# Fitting a helical minibinder to an M23 peptidase domain

A surface that mixes nonpolar and charged groups poses a double problem. A binder must exclude water from the nonpolar parts while supplying partners for any polar groups it buries. The site considered here, on the peptidase M23 domain-containing protein of Alloscardovia macacae, is such a surface: its strands carry valines and a phenylalanine among basic and acidic residues, bordered by loops.

Target sequence: MLRVEGKDTCMSLMGWPLRGVNPAEDIVQPYDAPAQPWLSGHRGVDLRASPGTELIAPATGVISFAGTVGHKDVVVITHPQGWRSTFEPATTTLRRGQRVRRGEVFATRSAGESDHCTDVCVQWGVKVPSPSGSGRHPTYLNPQKLTKLKRIVVKRASL

Starting minibinder, 66 residues: QRMTDEEFLAYARRALPAFRERMRRRGGVSRREADDALLDFILEIGDVADRNPISHEAIDRFLAEI

Computed backbone of the complex, before any changes:
Amino acid sequence: MLRVEGKDTCMSLMGWPLRGVNPAEDIVQPYDAPAQPWLSGHRGVDLRASPGTELIAPATGVISFAGTVGHKDVVVITHPQGWRSTFEPATTTLRRGQRVRRGEVFATRSAGESDHCTDVCVQWGVKVPSPSGSGRHPTYLNPQKLTKLKRIVVKRASL
Amino acid sequence: QRMTDEEFLAYARRALPAFRERMRRRGGVSRREADDALLDFILEIGDVADRNPISHEAIDRFLAEI
């Protein structure tokens, strides 16, 4: 959190990947961390979104994957700190390696099916990858918590 | 260390069956878990490509094999 002298500024780590999200109405299924990596749970948040709905980047990053995995259309943004945002079902015309800025349209909710969506929705997941070659599973984060505004604190010299 | 397109493809083609064998040995993995693990594997291969002068063509050729 950064503070400008004489005035607090609030920022979130990420924005919602849809315009105008009302969490009470637009979260179809909330994040629900599994007790163990192999157990059931919900490793992202499902947001109400019809096919064709534009997705906006929750934070600056690069497109690191866009394609089909299993039967799902998937788009992934890798952020500078190494965190990854995943989106399904989603497609994009952007290329792997292309940079996107926070708030920029980067993809659309595709017509494809979601594995667990009983409504028309898109799943947004955020994960922190394990060290390369470790064989460990990634750590999943609750995306809703990343959208919370936090007080910005600018540390001045001699505090 | 700089990897060429040919070296990258050789590495990735060896890594894929090793990944599949690890998933087989885990057993009891749901389809959803397997798909998530496959995505993670693909992203790891992509990280190797990004650290080297690997062409888009080589990356696309490997991804088409998955």

All structures and binding outcomes described here are computed predictions, not measurements. The starting binder has three helices and meets the target through helix 2. In each round, a script mutates the best design so far, called the parent, and the variant replaces it only if it fares better.

## Round 1: L39M

Binder L39, in helix 2, rests against target F65, V74 and V76. Changing it to methionine sharply decreases predicted affinity, and the variant has no reliable placement on the target. Methionine is also nonpolar, but it is longer, unbranched and more flexible, so hydrophobicity alone appears insufficient here.

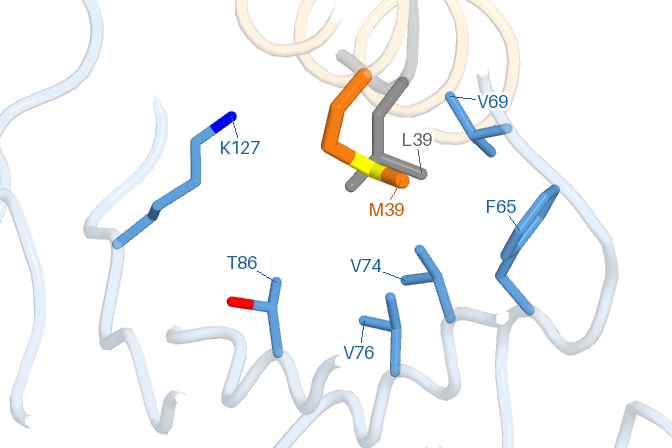
L39M is shown with the old side chain in gray, the new one in orange, and target residues including F65, V74 and V76 in blue. These views use one predicted model apiece and draw its polar contacts as dashes; the description keeps to bonds found in a majority of the models.

## Round 2: D35L

Binder D35, in helix 2, lies near another negative charge, target D115. Leucine substitutes a neutral side chain of similar size. The predicted effect is strongly negative, leaving no dependable model of the complex. Any relief from repulsion is apparently outweighed, perhaps because this position needs a polar group.

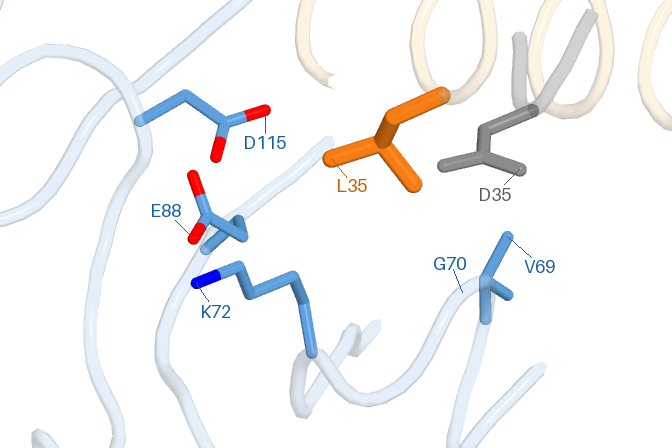
D35L is shown with target V69, G70, K72, E88 and D115.

## Round 3: L39Y+R51L

Tyrosine replaces binder L39 against target F65, V74 and V76, while leucine replaces R51, a helix 2 residue that only grazes target S132. Predicted affinity decreases greatly, and the binding geometry becomes uncertain. The bulky phenol ring may crowd the nonpolar patch, although its effect cannot be separated from that of R51L.

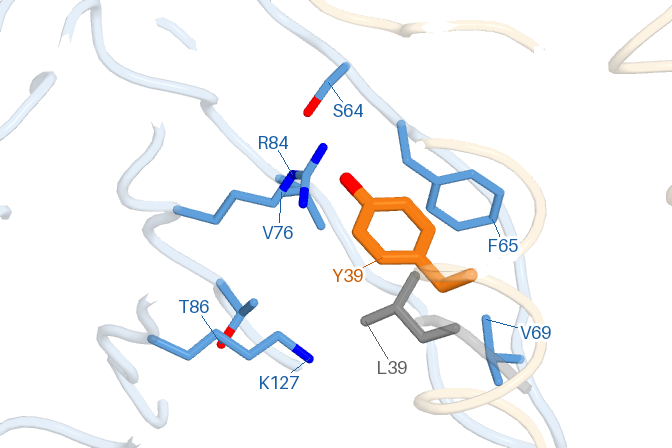
L39Y is overlaid on the parent's pose, with target residues including F65, V76 and T86.

## Round 4: D47N

In helix 2, binder D47 forms a salt bridge with target R84. Asparagine keeps its approximate shape and removes its charge. Predicted affinity decreases. N47 makes only marginal contact with R84, suggesting that a neutral amide cannot stand in for the carboxylate.

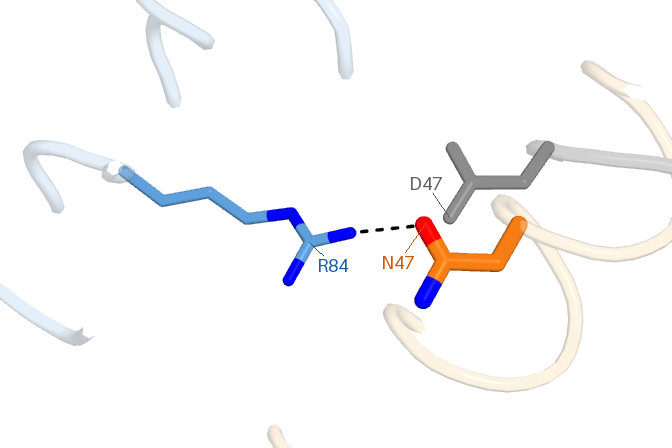
D47N is shown beside target R84.

## Round 5: L39V

Valine shortens binder L39, the partner of target F65, V74 and V76, by one carbon. The predicted effect is large and negative, and no trustworthy arrangement of the complex emerges. Valine may not reach far enough, and its branching next to the backbone is less suited to a helix. Together with L39M, this points to a preference for leucine's particular shape.

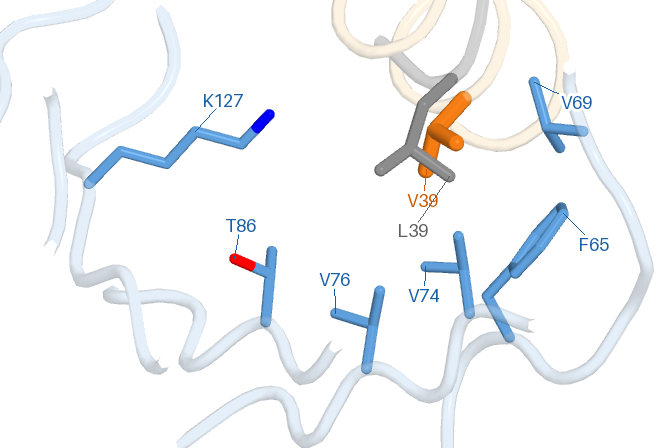
L39V is shown among target residues including F65, V69, V74 and V76.

## Round 6: L39N+G46S

Asparagine takes the place of binder L39 on the same nonpolar patch. Farther along helix 2, serine replaces G46, whose backbone hydrogen-bonds to target R96. A steep decrease in predicted affinity follows, with the binder's position unresolved. Burying an amide among nonpolar groups is a plausible cost, but a contribution from G46S cannot be excluded.

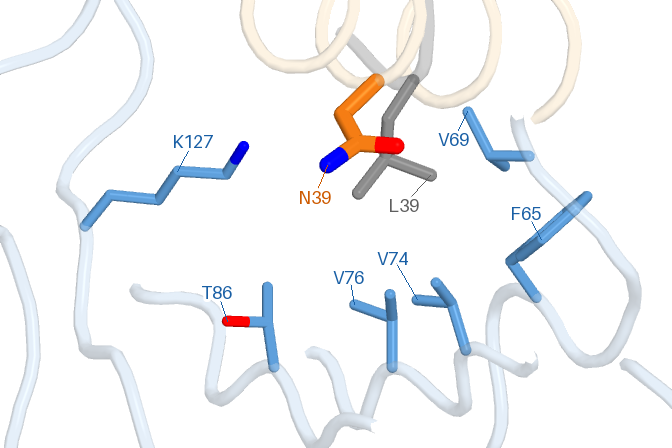
L39N is superimposed on the parent's pose, with target residues including F65, V74 and V76.

## Round 7: E44R

Binder E44, in helix 2, has no persistent target partner in the parent. Reversing its charge with arginine has a negative predicted effect. R44 finds no lasting partner either, while binder L39 trades its contacts with target F65 and V76 for one with V69. Added positive charge may be unwelcome near this site's basic residues, though no direct contact establishes the cause.

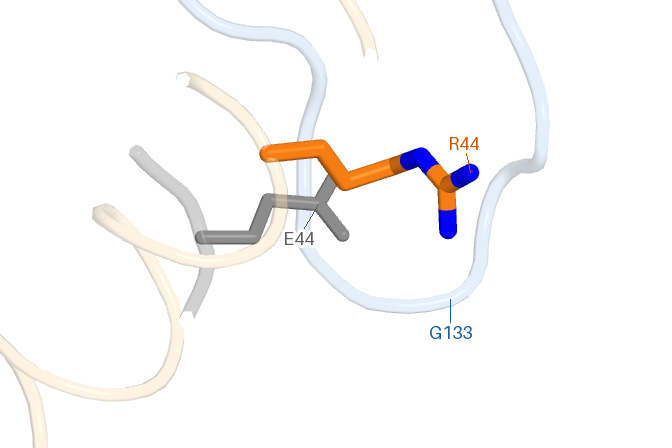
E44R is shown with target G133.

## Round 8: L43A

One helical turn beyond L39, binder L43 lies against target S64, V76 and R84. Trimming it to alanine greatly decreases predicted affinity, and the binder can no longer be placed with confidence. Because alanine suits helices well, lost packing is a likelier explanation than a disrupted helix.

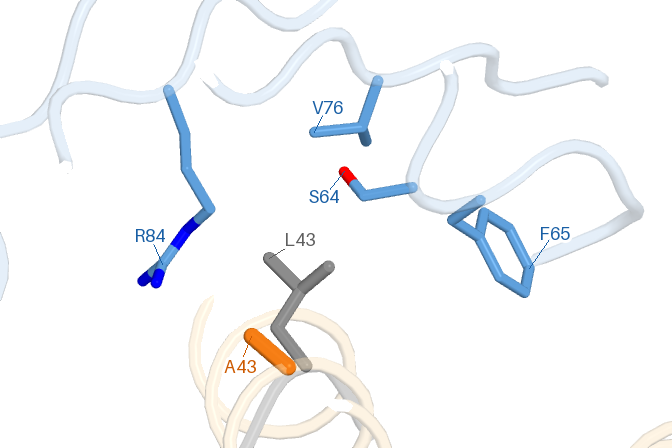
L43A is shown with target S64, F65, V76 and R84.

## Round 9: R26V+D35Y

Binder R26, in helix 1, brushes target W38 and becomes valine. Binder D35, near target D115, becomes tyrosine. Together they have a strongly negative predicted effect, with no well-defined complex. As with D35L, losing a small, charged side chain may be costly, but R26V could share the responsibility.

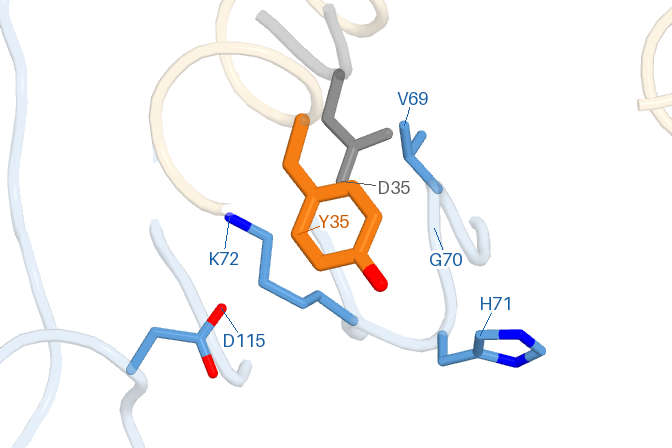
D35Y is shown with target V69, G70, H71, K72 and D115.

## Round 10: D40M

Methionine replaces binder D40, a helix 2 residue that forms a salt bridge with target K127. Predicted affinity decreases, so the starting design remains the parent. M40 makes no sustained target contact. A new salt bridge between binder R32 and target E88 apparently fails to make up for the lost pairing.

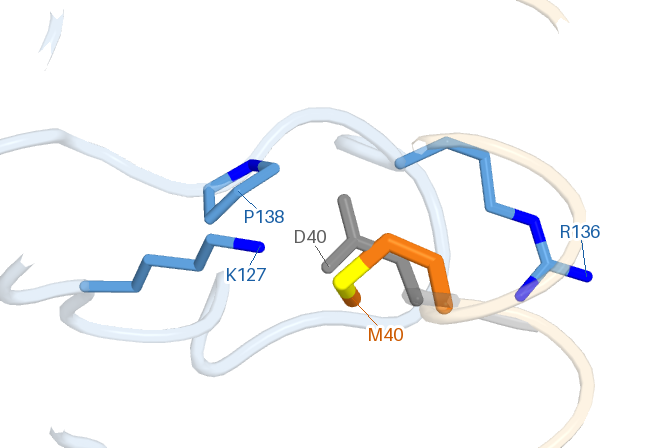
D40M is shown with target K127, R136 and P138.

## Round 11: A18I

Binder A18 sits in helix 1 and has no regular contact with the target. With isoleucine in its place, predicted affinity increases, and A18I is carried forward in the new parent.

I18 also stays out of the interface, but binder D35 now touches target V69. The larger side chain might adjust packing within the binder and hence the presentation of helix 2. The interface contacts alone do not settle this.

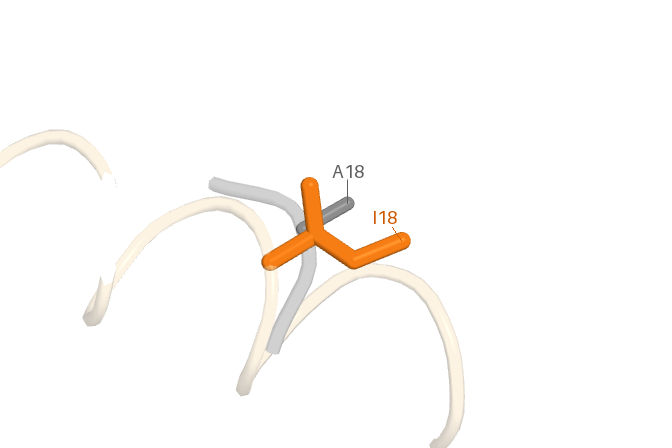
A18I is shown with no target residue near enough to draw.

## Round 12: D50A+L63F

Alanine replaces binder D50, which forms a salt bridge from helix 2 to target R96. In helix 3, phenylalanine replaces L63, which has no consistent target contact. The predicted effect is positive, and both mutations join A18I in the parent.

F63 lies against target F65 and R96, while A50 only skims target R84. The binder also shifts. Its D35 leaves target V69 to touch G70 and hydrogen-bond with the backbone and side chain of H71, and its L39 loses contact with target F65 and V76. An aromatic ring can pack well against both another ring and arginine's flat guanidinium group, which may explain the gain. Removing D50 could also permit the shift, so neither mutation earns sole credit.

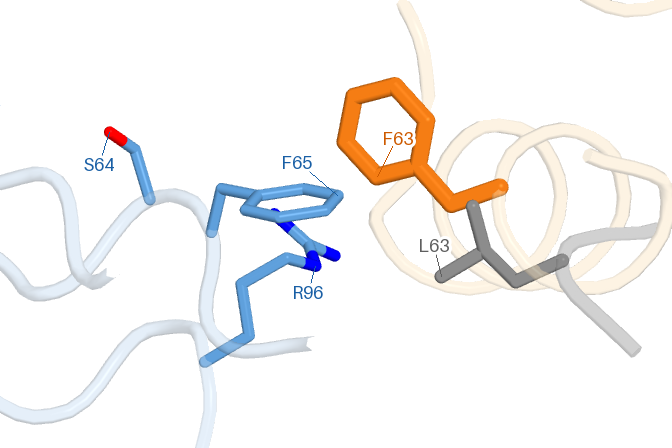
L63F is shown with target S64, F65 and R96.

## Round 13: L38Q+E44M

Both mutations fall in helix 2. Glutamine replaces binder L38, which touches target V69. Methionine replaces binder E44, which in this parent forms a salt bridge with target K127 and a hydrogen bond with S130. Predicted affinity decreases substantially.

Q38 hydrogen-bonds to the backbone of target G70, but M44 has no stable partner. Binder L39 also loses target V69 and V74, and binder F63 loses target R96. The new hydrogen bond seems a poor exchange for the lost packing and charge pairing, although each mutation's share is unknown.

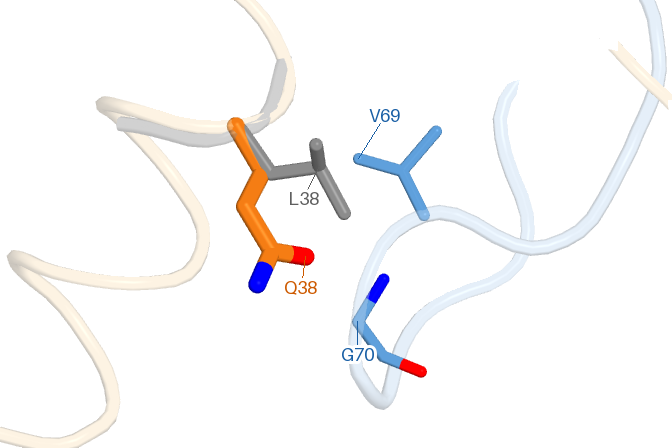
L38Q is shown with target V69 and G70.

## Round 14: D60Y

From helix 3, binder D60 forms a salt bridge with target R96. Substituting tyrosine has a large negative predicted effect and leaves the binding mode undetermined. With D50 already gone from the binder, D60 may be an important counter-charge for R96, a role that a neutral ring cannot fill.

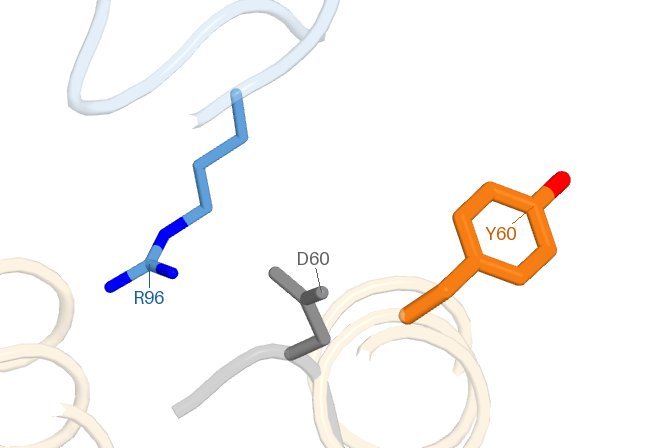
D60Y is shown beside target R96.

## Round 15: R32L

Binder R32, in helix 2, lies along target D115 and H116 and hydrogen-bonds to H116 and the backbone of G41. When it becomes leucine, predicted affinity decreases sharply.

L32 still touches H116 but cannot make those hydrogen bonds, and the binder moves. Its R31 loses target H71, and its D35 loses target G70 and the H71 backbone, although its D40 gains a salt bridge with target K127. Arginine's reach and hydrogen bonding probably hold this end of the helix in register.

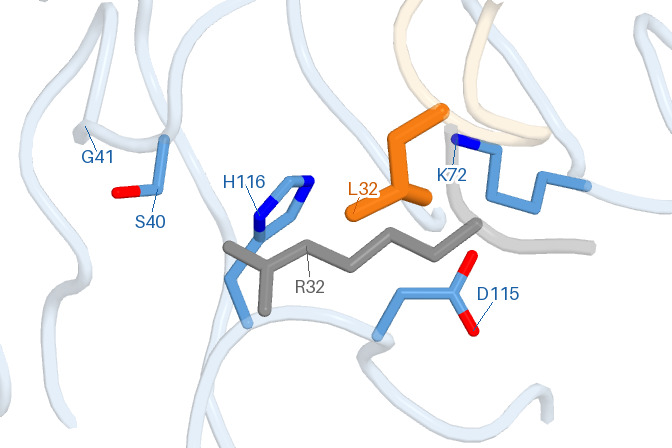
R32L is shown with target S40, G41, K72, D115 and H116.

## Round 16: R51P

Toward the other end of helix 2, binder R51 hydrogen-bonds to the backbone of target S130. The predicted effect of proline here is strongly negative, and no credible docked arrangement results. Proline removes the side-chain donor and lacks the backbone NH used in helical hydrogen bonding, so both lost contact and distortion may contribute.

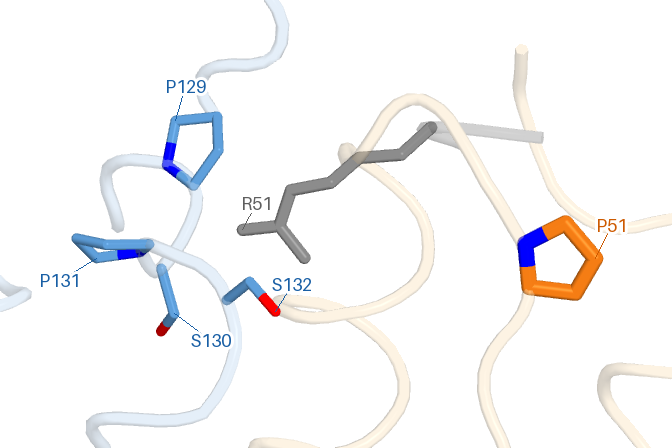
R51P is overlaid on the parent's pose, with target P129, S130, P131 and S132.

## Round 17: G46L

In this parent, binder G46 in helix 2 makes a backbone hydrogen bond to target R84. Introducing leucine increases predicted affinity, and the mutation is kept.

L46 preserves the hydrogen bond and adds packing against target S64 and R84. It probably fills space that glycine leaves empty, and it may also stabilize the helix. The earlier serine substitution says little about this position, since it accompanied L39N in a different parent.

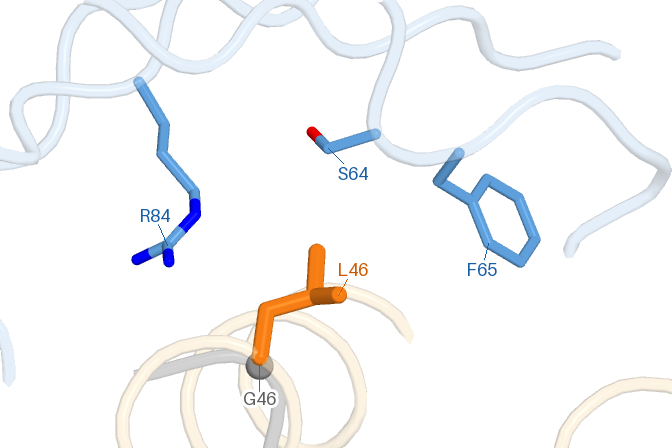
G46L is shown with target S64, F65 and R84.

## The resulting design

The best design carries A18I+G46L+D50A+L63F. Its predicted affinity is far higher than that of the starting design, and its interface is modelled with confidence.

Final sequence: QRMTDEEFLAYARRALPIFRERMRRRGGVSRREADDALLDFILEILDVAARNPISHEAIDRFFAEI

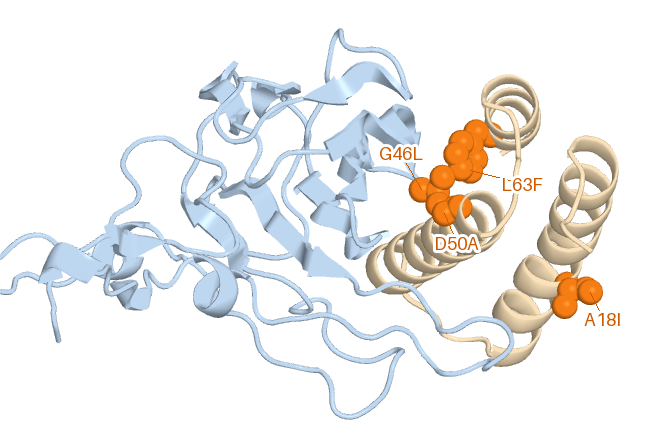
The whole final complex is shown with the target in pale blue, the binder in pale orange, and side chains that differ from the start as orange spheres.

## What this target wants from a binder

The predictions favor a closely fitted nonpolar face on helix 2. In the final model, binder L39 meets target V74 and T86, binder L43 meets V76 and K127, and binder L38 and I42 cover V69. Leucine is preferred over the alternatives tried at 39 and 43, and leucine at 46 extends this face. Phenylalanine at binder position 63, tested only alongside D50A, adds packing from helix 3 onto target F65 and R96.

Around this face, the predictions favor acids at binder positions 40, 47 and 60. In the final model, D40 pairs with target R43, D47 with target R84 and K127, and D60 with target R96. Binder D36, though untested, also pairs with target R43 and K72. Hydrogen bonds to the target's loops come from arginines at binder positions 32 and 51 and from aspartate at 35, which is favored despite its proximity to target D115.

The changes to avoid, according to these predictions, are reshaping or shrinking the central leucines, neutralizing the paired acids, reversing the charge at 44, exchanging loop-binding polar groups for nonpolar ones, and placing proline at 51. Added nonpolar bulk is favored instead at binder positions 18, 46 and 63, where the original residue offers the target no steady side-chain contact.